Designing a minibinder against a Rhizobium response regulator receiver domain

The target is a response regulator receiver domain-containing protein from Rhizobium: MSEVAKLDGKKILIVEDEFFLAVDTAQSLEDAGAHVLGPCGNKDEALRILAEHSPSAALLDINLGDGSDFTVAEALAVRGIPFVFMTGYDLELIPPQFAGVARLQKPMRLRQIVDALETII

The starting binder: SVEEIEREFDEEIEDAESSDEMFRVFIRYMRRFLRMVGEPGLYKDAFHPDRWFRRRFGYDDDLSPEERREKKRRLRELFRLFVEFIMRRLQ

Co-folded model of the target and the binder:
Amino acid sequence: MSEVAKLDGKKILIVEDEFFLAVDTAQSLEDAGAHVLGPCGNKDEALRILAEHSPSAALLDINLGDGSDFTVAEALAVRGIPFVFMTGYDLELIPPQFAGVARLQKPMRLRQIVDALETII
Amino acid sequence: SVEEIEREFDEEIEDAESSDEMFRVFIRYMRRFLRMVGEPGLYKDAFHPDRWFRRRFGYDDDLSPEERREKKRRLRELFRLFVEFIMRRLQ
Repeated sequence: MSEVAKLDGKKILIVEDEFFLAVDTAQSLEDAGAHVLGPCGNKDEALRILAEHSPSAALLDINLGDGSDFTVAEALAVRGIPFVFMTGYDLELIPPQFAGVARLQKPMRLRQIVDALETII
Repeated sequence: SVEEIEREFDEEIEDAESSDEMFRVFIRYMRRFLRMVGEPGLYKDAFHPDRWFRRRFGYDDDLSPEERREKKRRLRELFRLFVEFIMRRLQ
């Protein structure tokens, strides 16, 4: 099974406020053939990107800002864009409308991120 | 000013000889920049740099002059990405 270009031609939005994780994630997705939108560290930038682009999928930190604001997740859902949550140590209570959304717990291996995105696209 | 802190970073990173020195310079300037923009606490809550630097750049001091020059170029680029990332976050 070829690991090269698993996400070739896919546009992936990354929403993550931790700079070093955002950089590593973007590089891993680019190595897998993706075109990265962002990475961005807040909801306002993410919403601006969604107003201008149609990602194939998104990777969304559940604790963006204060963790209680699901505005980006709602915008993705309305647009029919699949996404994966990234979570910290705590088990966050996710609203029922997102209960079926895949979750990756930090710290993540980069292979796990690529595989999760490939699965939902 | 943002331009001044970026210039000072470039000068100090040029003088660094080991990966350890390069790492310490980078962290010091991240902290200086965050203080300048009024977000000194953001460093501790949002960033975990030492594991990242070990994985991405290593702490190996056996760098050739060419490898050292390239690592410095990448660190200058990375610092500008950090500045841009923070500035966009504050909008």

None of these binders has been made or tested, so every structure and binding effect here is a prediction.

Q: Binder R56 forms a salt bridge with target D24, and binder F85 rests against target D17, F19, C40 and G41. How is predicted binding affected by R56P with F85M?

A: Very negatively, and the variant cannot be reliably placed on the target. Proline removes a charge and tends to disrupt helices, while methionine lacks the flat ring of phenylalanine. Either could be responsible. The starting binder remains the working design.

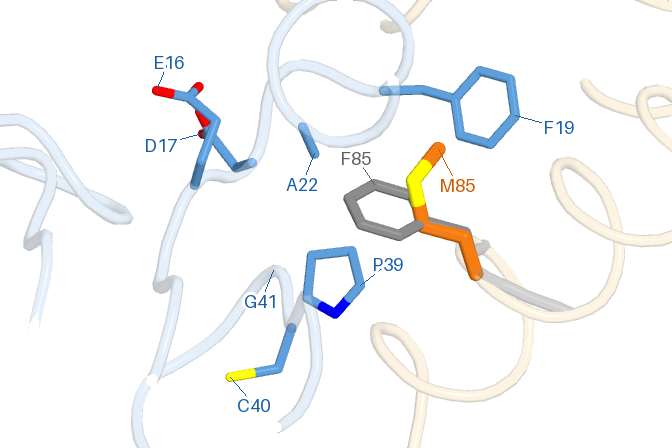
F85M overlaid on the earlier design's pose near target D17, F19, C40 and G41, with the old side chain gray, the new one orange and target residues blue. Each close-up shows one of several predicted models, with close polar atoms joined by dashes; a bond that most other predictions lack is treated as absent in the text.

Q: Binder F82, in helix 4, lies against target F19. How does F82V look for predicted binding?

A: Very poor, with no dependable bound structure. Valine is still hydrophobic, so the likely trouble is size and shape: a short, branched side chain cannot cover F19 as a ring does. F82 stays.

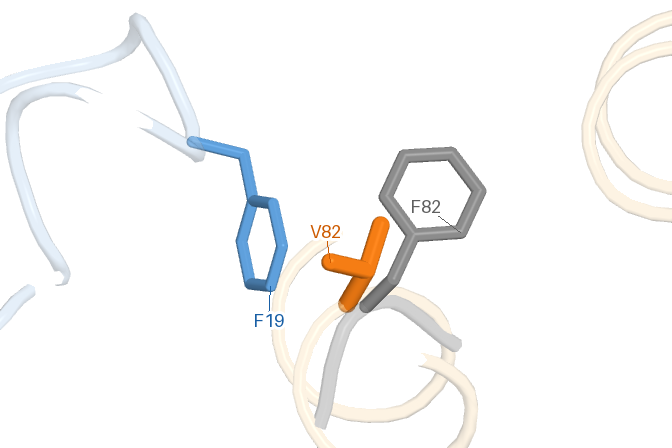
F82V overlaid on the earlier design's pose, with target F19.

Q: Binder P49, in helix 3, touches target F20. Judge the P49V variant: does predicted binding drop?

A: No, it climbs sharply, and this becomes the working design. V49 still touches F20, but its surroundings change. Binder Y43, in a loop, now lies against target E18 and hydrogen-bonds to it and to the backbone of target F19. Binder F26 loses F20, and binder F47 loses E18 and F20. Releasing proline's backbone constraint may let the loop settle into a better position.

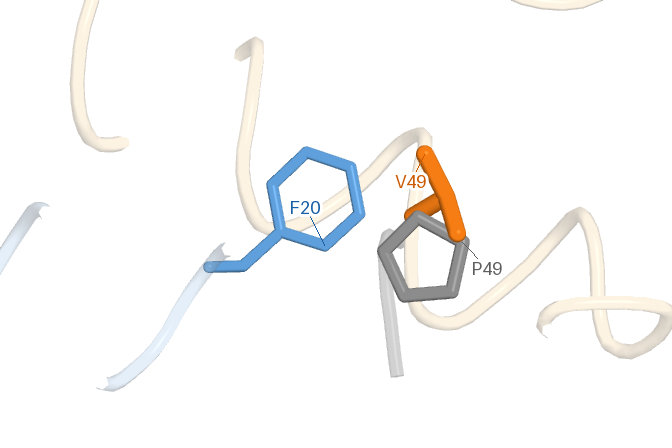
P49V with target F20.

Q: Binder H48 has no lasting target contact here. Binder W52 covers target F20, V23 and D24, and hydrogen-bonds to D24 and the F20 backbone. For predicted binding, is H48A with W52S an upgrade or a downgrade?

A: A large downgrade, so neither swap is kept. A48 makes no steady contact and S52 only grazes F20. Binder F53 reaches F20, but Y43 loses its hydrogen bond to target E18, and binder R89 no longer leans on target D17. The likelier cause is the loss of tryptophan, which offers both a broad nonpolar face and a hydrogen-bond donor, though this step cannot separate the swaps.

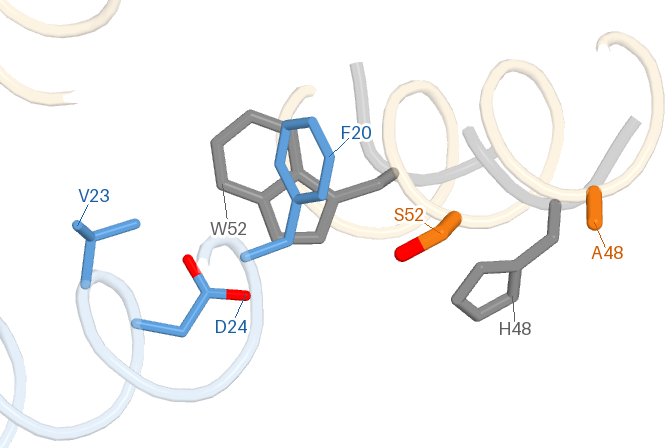
W52S and H48A with target F20, V23 and D24.

Q: Binder Y43 touches target E18 and F20, hydrogen-bonding to E18 and the F19 backbone. Binder R89 lies along target D17 and hydrogen-bonds to its backbone. What do Y43R and R89L together do to predicted binding?

A: They weaken it greatly, and the working design stands. R43 finds no lasting partner, even though its charge might seem to suit E18. L89 shifts to target G41, and its side chain cannot donate a hydrogen bond. Both positions give up polar interactions with the target's acidic loop, and either loss could matter.

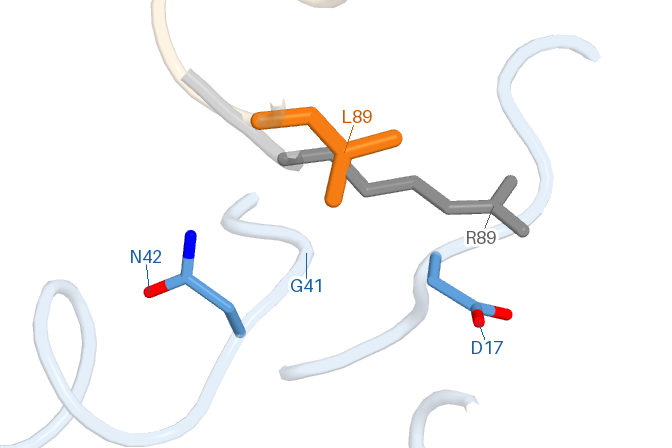
R89L with target D17, G41 and N42.

Q: Binder F82 still sits on target F19, and binder R89 on target D17. How does F82Q with R89K look in the prediction?

A: Very poor, and no trustworthy pose emerges. Lysine preserves the charge at 89, whereas glutamine puts a polar amide against an aromatic ring. Given the F82V result, position 82 is the stronger suspect. Both swaps are discarded.

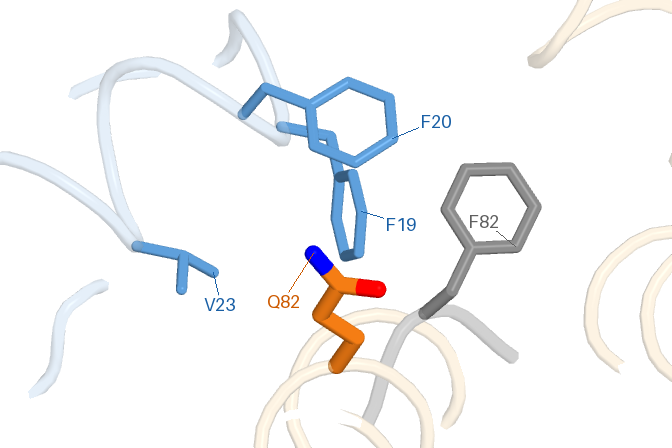
F82Q with target F19, F20 and V23.

Q: Binder F47 has had no steady target contact since P49V, and binder R89 touches target D17 and bonds to its backbone. Judge F47S with R89K: does modelled binding drop?

A: No, it climbs, and both swaps join P49V in the working design. S47 stays off the target. K89 keeps the D17 interactions and adds a hydrogen bond from its own backbone to target N42, while binder F26 and F82 both reach target F20. Removing an idle ring may let its neighbors close in, or lysine may fit better; the credit cannot be divided. Lysine is evidently tolerated at 89, which points further to F82Q in the previous step.

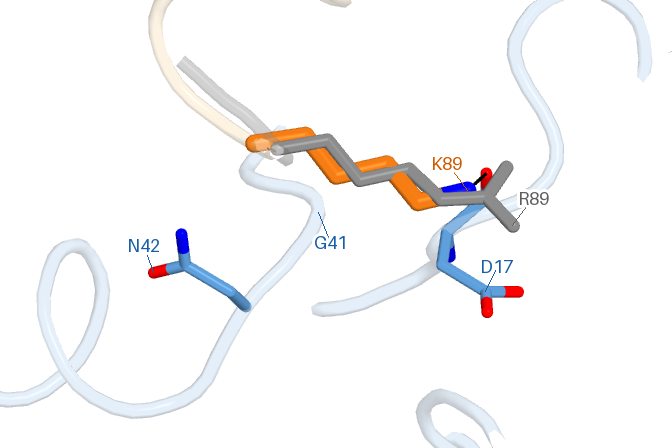
R89K with target D17, G41 and N42.

Q: Binder R68, in helix 4, makes no regular contact with the target. Is R68L an upgrade or a downgrade for expected binding?

A: Neither; it is a sideways move and is not kept. L68 is also clear of the target, which probably explains why trading a charge for a hydrophobic group matters so little.

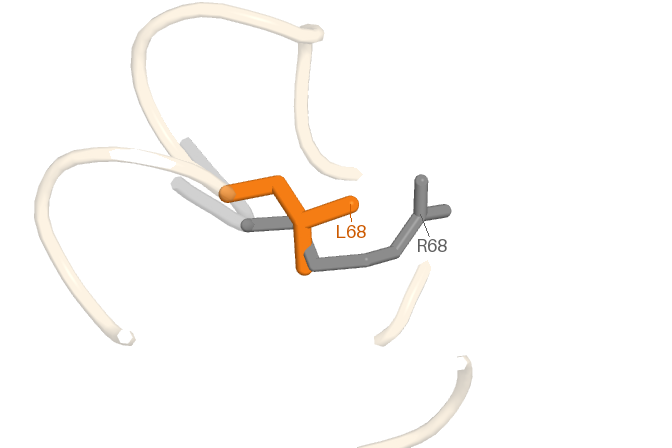
R68L, with no target residue near enough to draw.

Q: Binder I27, in helix 2, is off the interface, and binder V49 touches target F20. How is predicted binding affected by I27M with V49I?

A: It isn't, really, so the working design is unchanged. M27 stays off the target and I49 keeps the F20 contact. Binder F85 picks up target E18 while F82 lets go of F20. Position 49 appears to accept either branched hydrophobic residue, with no evident reward for the extra carbon.

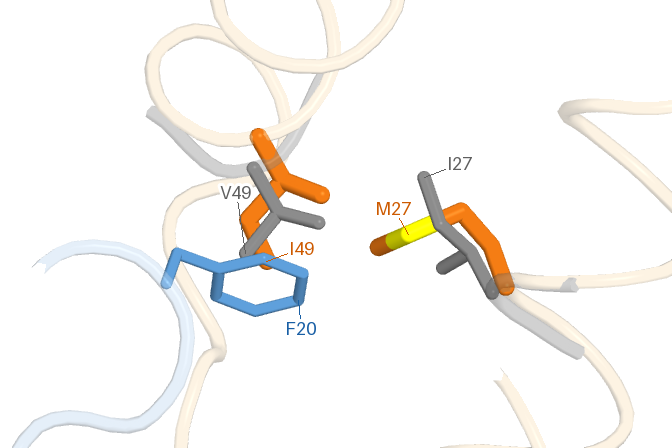
V49I and I27M with target F20.

Q: Binder M30, in helix 2, touches target F20, and binder F85 spans target D17, F19, A22, C40 and G41. How does M30L with F85H look for predicted binding?

A: Very poor, and the pair is dropped. L30 still meets F20. H85 holds D17 and F19 and gains a hydrogen bond to the D17 backbone, but gives up A22, C40 and G41. Further away, binder Y43 loses its bond to the F19 backbone, and binder W52 and R56 lose their polar links to target D24. A smaller, more polar ring probably fills this patch less well, although M30L may contribute.

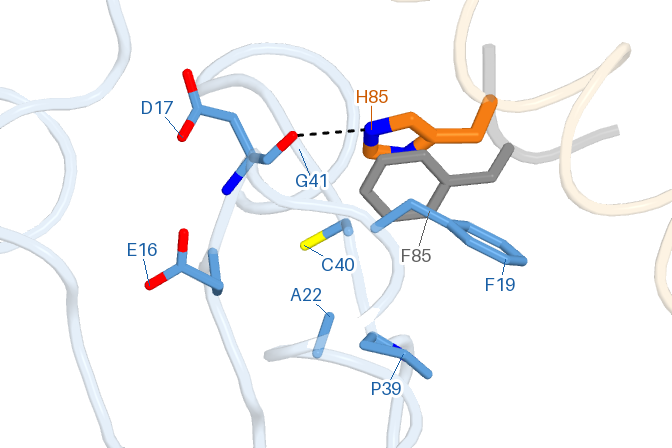
F85H with target D17, F19, A22, C40 and G41.

Q: In helix 3, binder H48 just brushes target E18, and binder F53 just brushes target F20. Judge H48A with F53L: does predicted binding fall?

A: No, it holds steady, and the swaps are not adopted. Neither new residue keeps a target contact. Binder R56 gains a hydrogen bond to target Q27, and F26 slips off F20. Both old side chains seem too marginal to be missed.

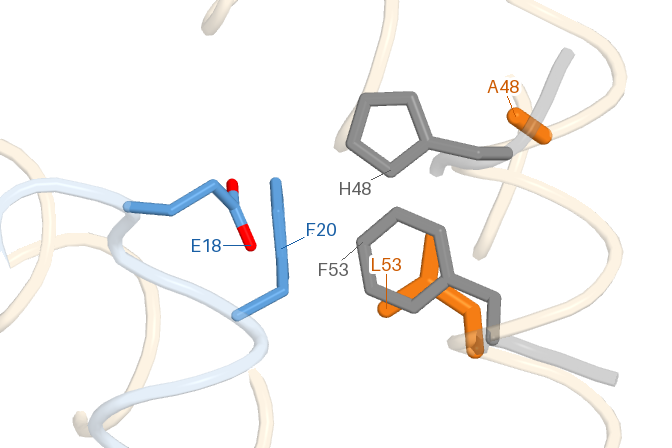
H48A and F53L with target E18 and F20.

Q: Binder Y43 sets its ring against target E18 and F20 and hydrogen-bonds to E18 and the F19 backbone. For computed binding, is Y43A an upgrade or a downgrade?

A: A downgrade, so Y43 stays. Alanine makes none of those contacts. Binder K44 moves against E18 and F20, and R56 bonds to target Q27, but F26 and F82 lose F20 and F85 loses target C40. Since arginine also failed to engage here, tyrosine's pairing of a ring with a hydroxyl appears to be what suits the site.

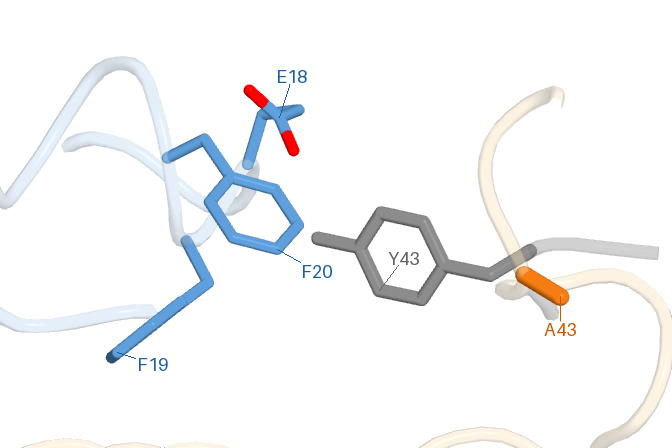
Y43A with target E18, F19 and F20.

Q: Binder H48 lightly touches target E18, while binder R51 has no stable partner on the target. How does H48A with R51E affect predicted binding?

A: Hardly at all, and the working design stands. Neither A48 nor E51 engages the target, and binder F26 and F82 come off target F20. Even a charge reversal near this acidic surface is tolerated, presumably because position 51 has no salt bridge to lose.

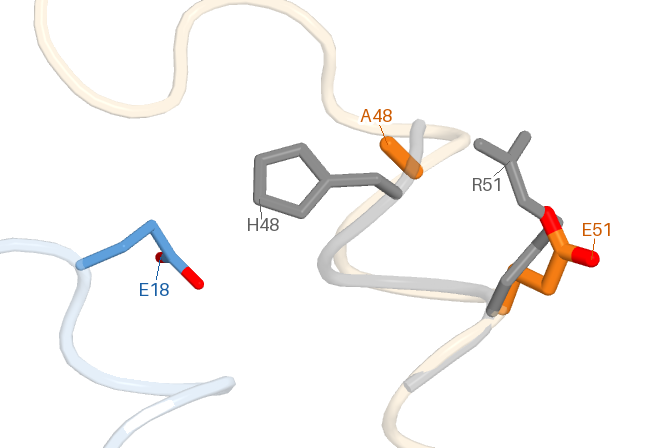
H48A and R51E with target E18.

Q: In the working design, binder F82 touches both F19 and F20 of the target. How does F82K look for modelled binding?

A: Very poor; the prediction finds no convincing way to dock it. Lysine has length, but it brings a charge and no flat face to a pair of aromatic rings. Taken with valine and glutamine, this suggests that the position needs a large nonpolar side chain. F82 is retained.

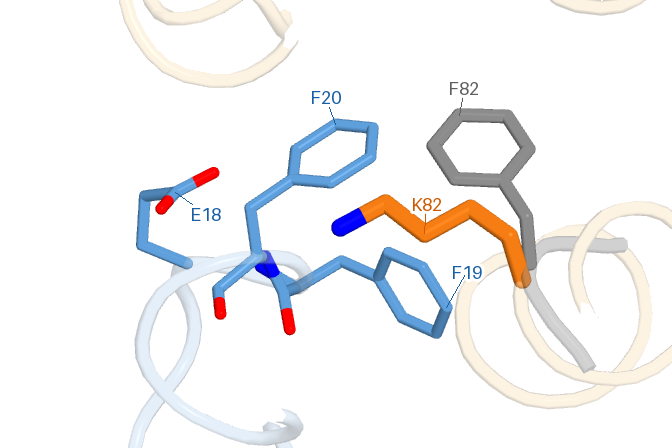
F82K overlaid on the earlier design's pose, with target E18, F19 and F20.

Q: Binder D50 has no steady target contact. Binder W52 lies over target F20, V23 and D24, bonding to D24 and the F20 backbone. Judge D50P with W52S: does predicted binding drop?

A: Yes, steeply, and both are set aside. S52 hydrogen-bonds to D24 but leaves F20 and V23. Binder P50 and F53 touch F20 and F85 reaches target E18, yet R55 loses its salt bridge to D24, F82 loses F20, and K89 no longer leans on target D17. Proline may distort helix 3, but both W52S variants fare badly, which suggests that a hydrogen bond cannot replace tryptophan's bulk.

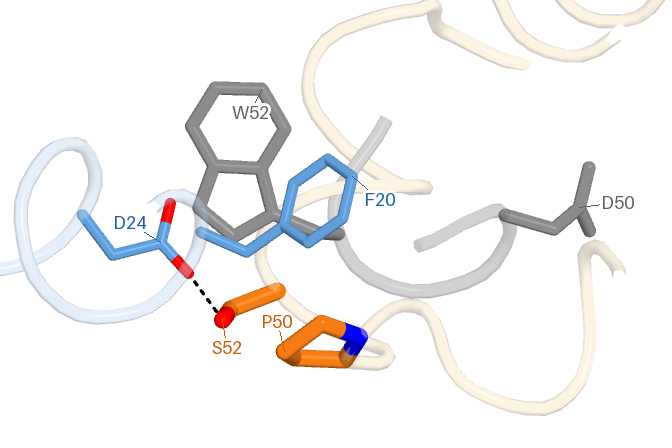
W52S and D50P with target F20 and D24, the old binder overlaid on the new pose.

Q: Binder H48 makes only glancing contact with target E18. Is H48A alone an upgrade or a downgrade for predicted binding?

A: Neither, and H48 is left in place. A48 has no lasting contact, and binder F26 and F82 lose target F20 at no evident cost. The histidine seems dispensable, which strengthens the case that W52S caused the earlier loss when the two were paired.

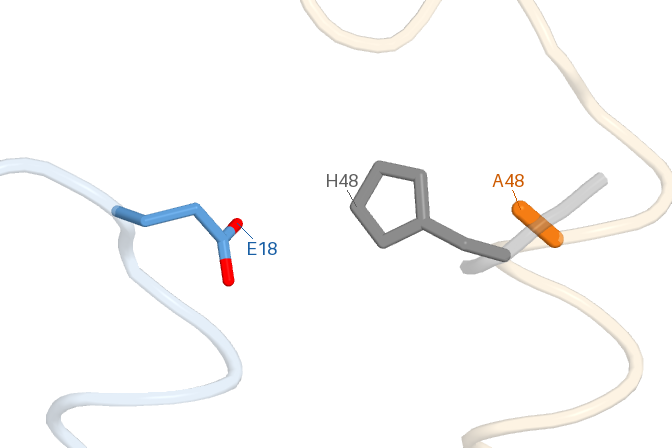
H48A with target E18.

Q: Neither binder I27 nor binder L42, in the loop beside Y43, is in steady contact with the target. How is expected binding affected by I27M with L42K?

A: Negatively, so neither is kept. M27 remains off the target. K42 only skims target D17, forming no salt bridge, and binder K89 loses its hydrogen bond to the D17 backbone. Since I27M was part of a neutral pair earlier, L42K is the likelier cause, perhaps by unsettling the loop, though the contacts give only a partial explanation.

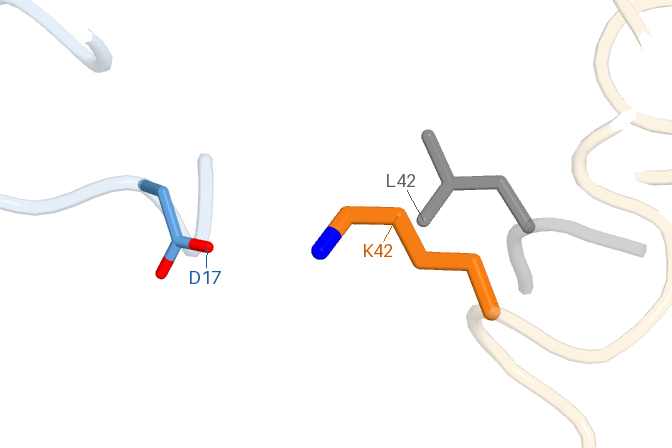
L42K with target D17.

The best design overall carries F47S, P49V and R89K, and is predicted, with a confident interface, to bind far better than the start: SVEEIEREFDEEIEDAESSDEMFRVFIRYMRRFLRMVGEPGLYKDASHVDRWFRRRFGYDDDLSPEERREKKRRLRELFRLFVEFIMRKLQ

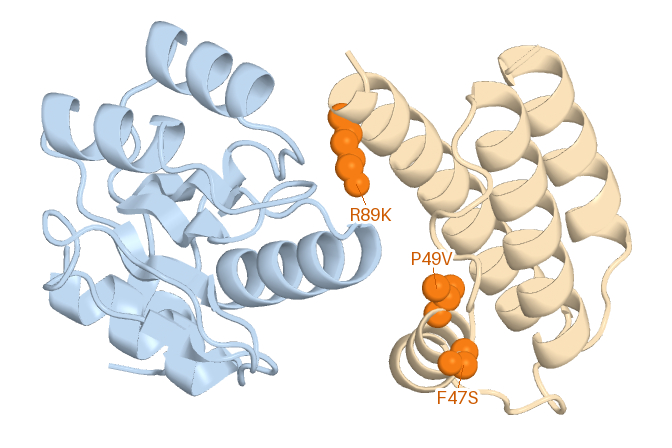
The final complex, with the target pale blue, the binder pale orange and the side chains that differ from the start as orange spheres.

What does this target want from a binder? The predictions favor hydrophobic cover for its F19 and F20. Binder L78, L81, F82 and F85 surround F19, while binder F26, M30, Y43, V49, W52 and F82 meet F20. The clearest preferences are phenylalanine at 82, tyrosine at 43 and a branched hydrophobic residue in place of proline at 49. Tryptophan at 52 and phenylalanine at 85 also look important, though they were changed only in paired swaps.

Around that core, the modelled interface places polar partners on the target's acidic residues: binder R55 and R56 at D24, R88 at E45, K89 at D17 and Y43 at E18. Binder positions 48, 51, 53 and 68 appear tolerant, and 47 needs no ring once V49 is present. The predictions argue against small or polar replacements for the central aromatics and, less firmly, against new prolines in helix 3, leucine at 89 and lysine at 42.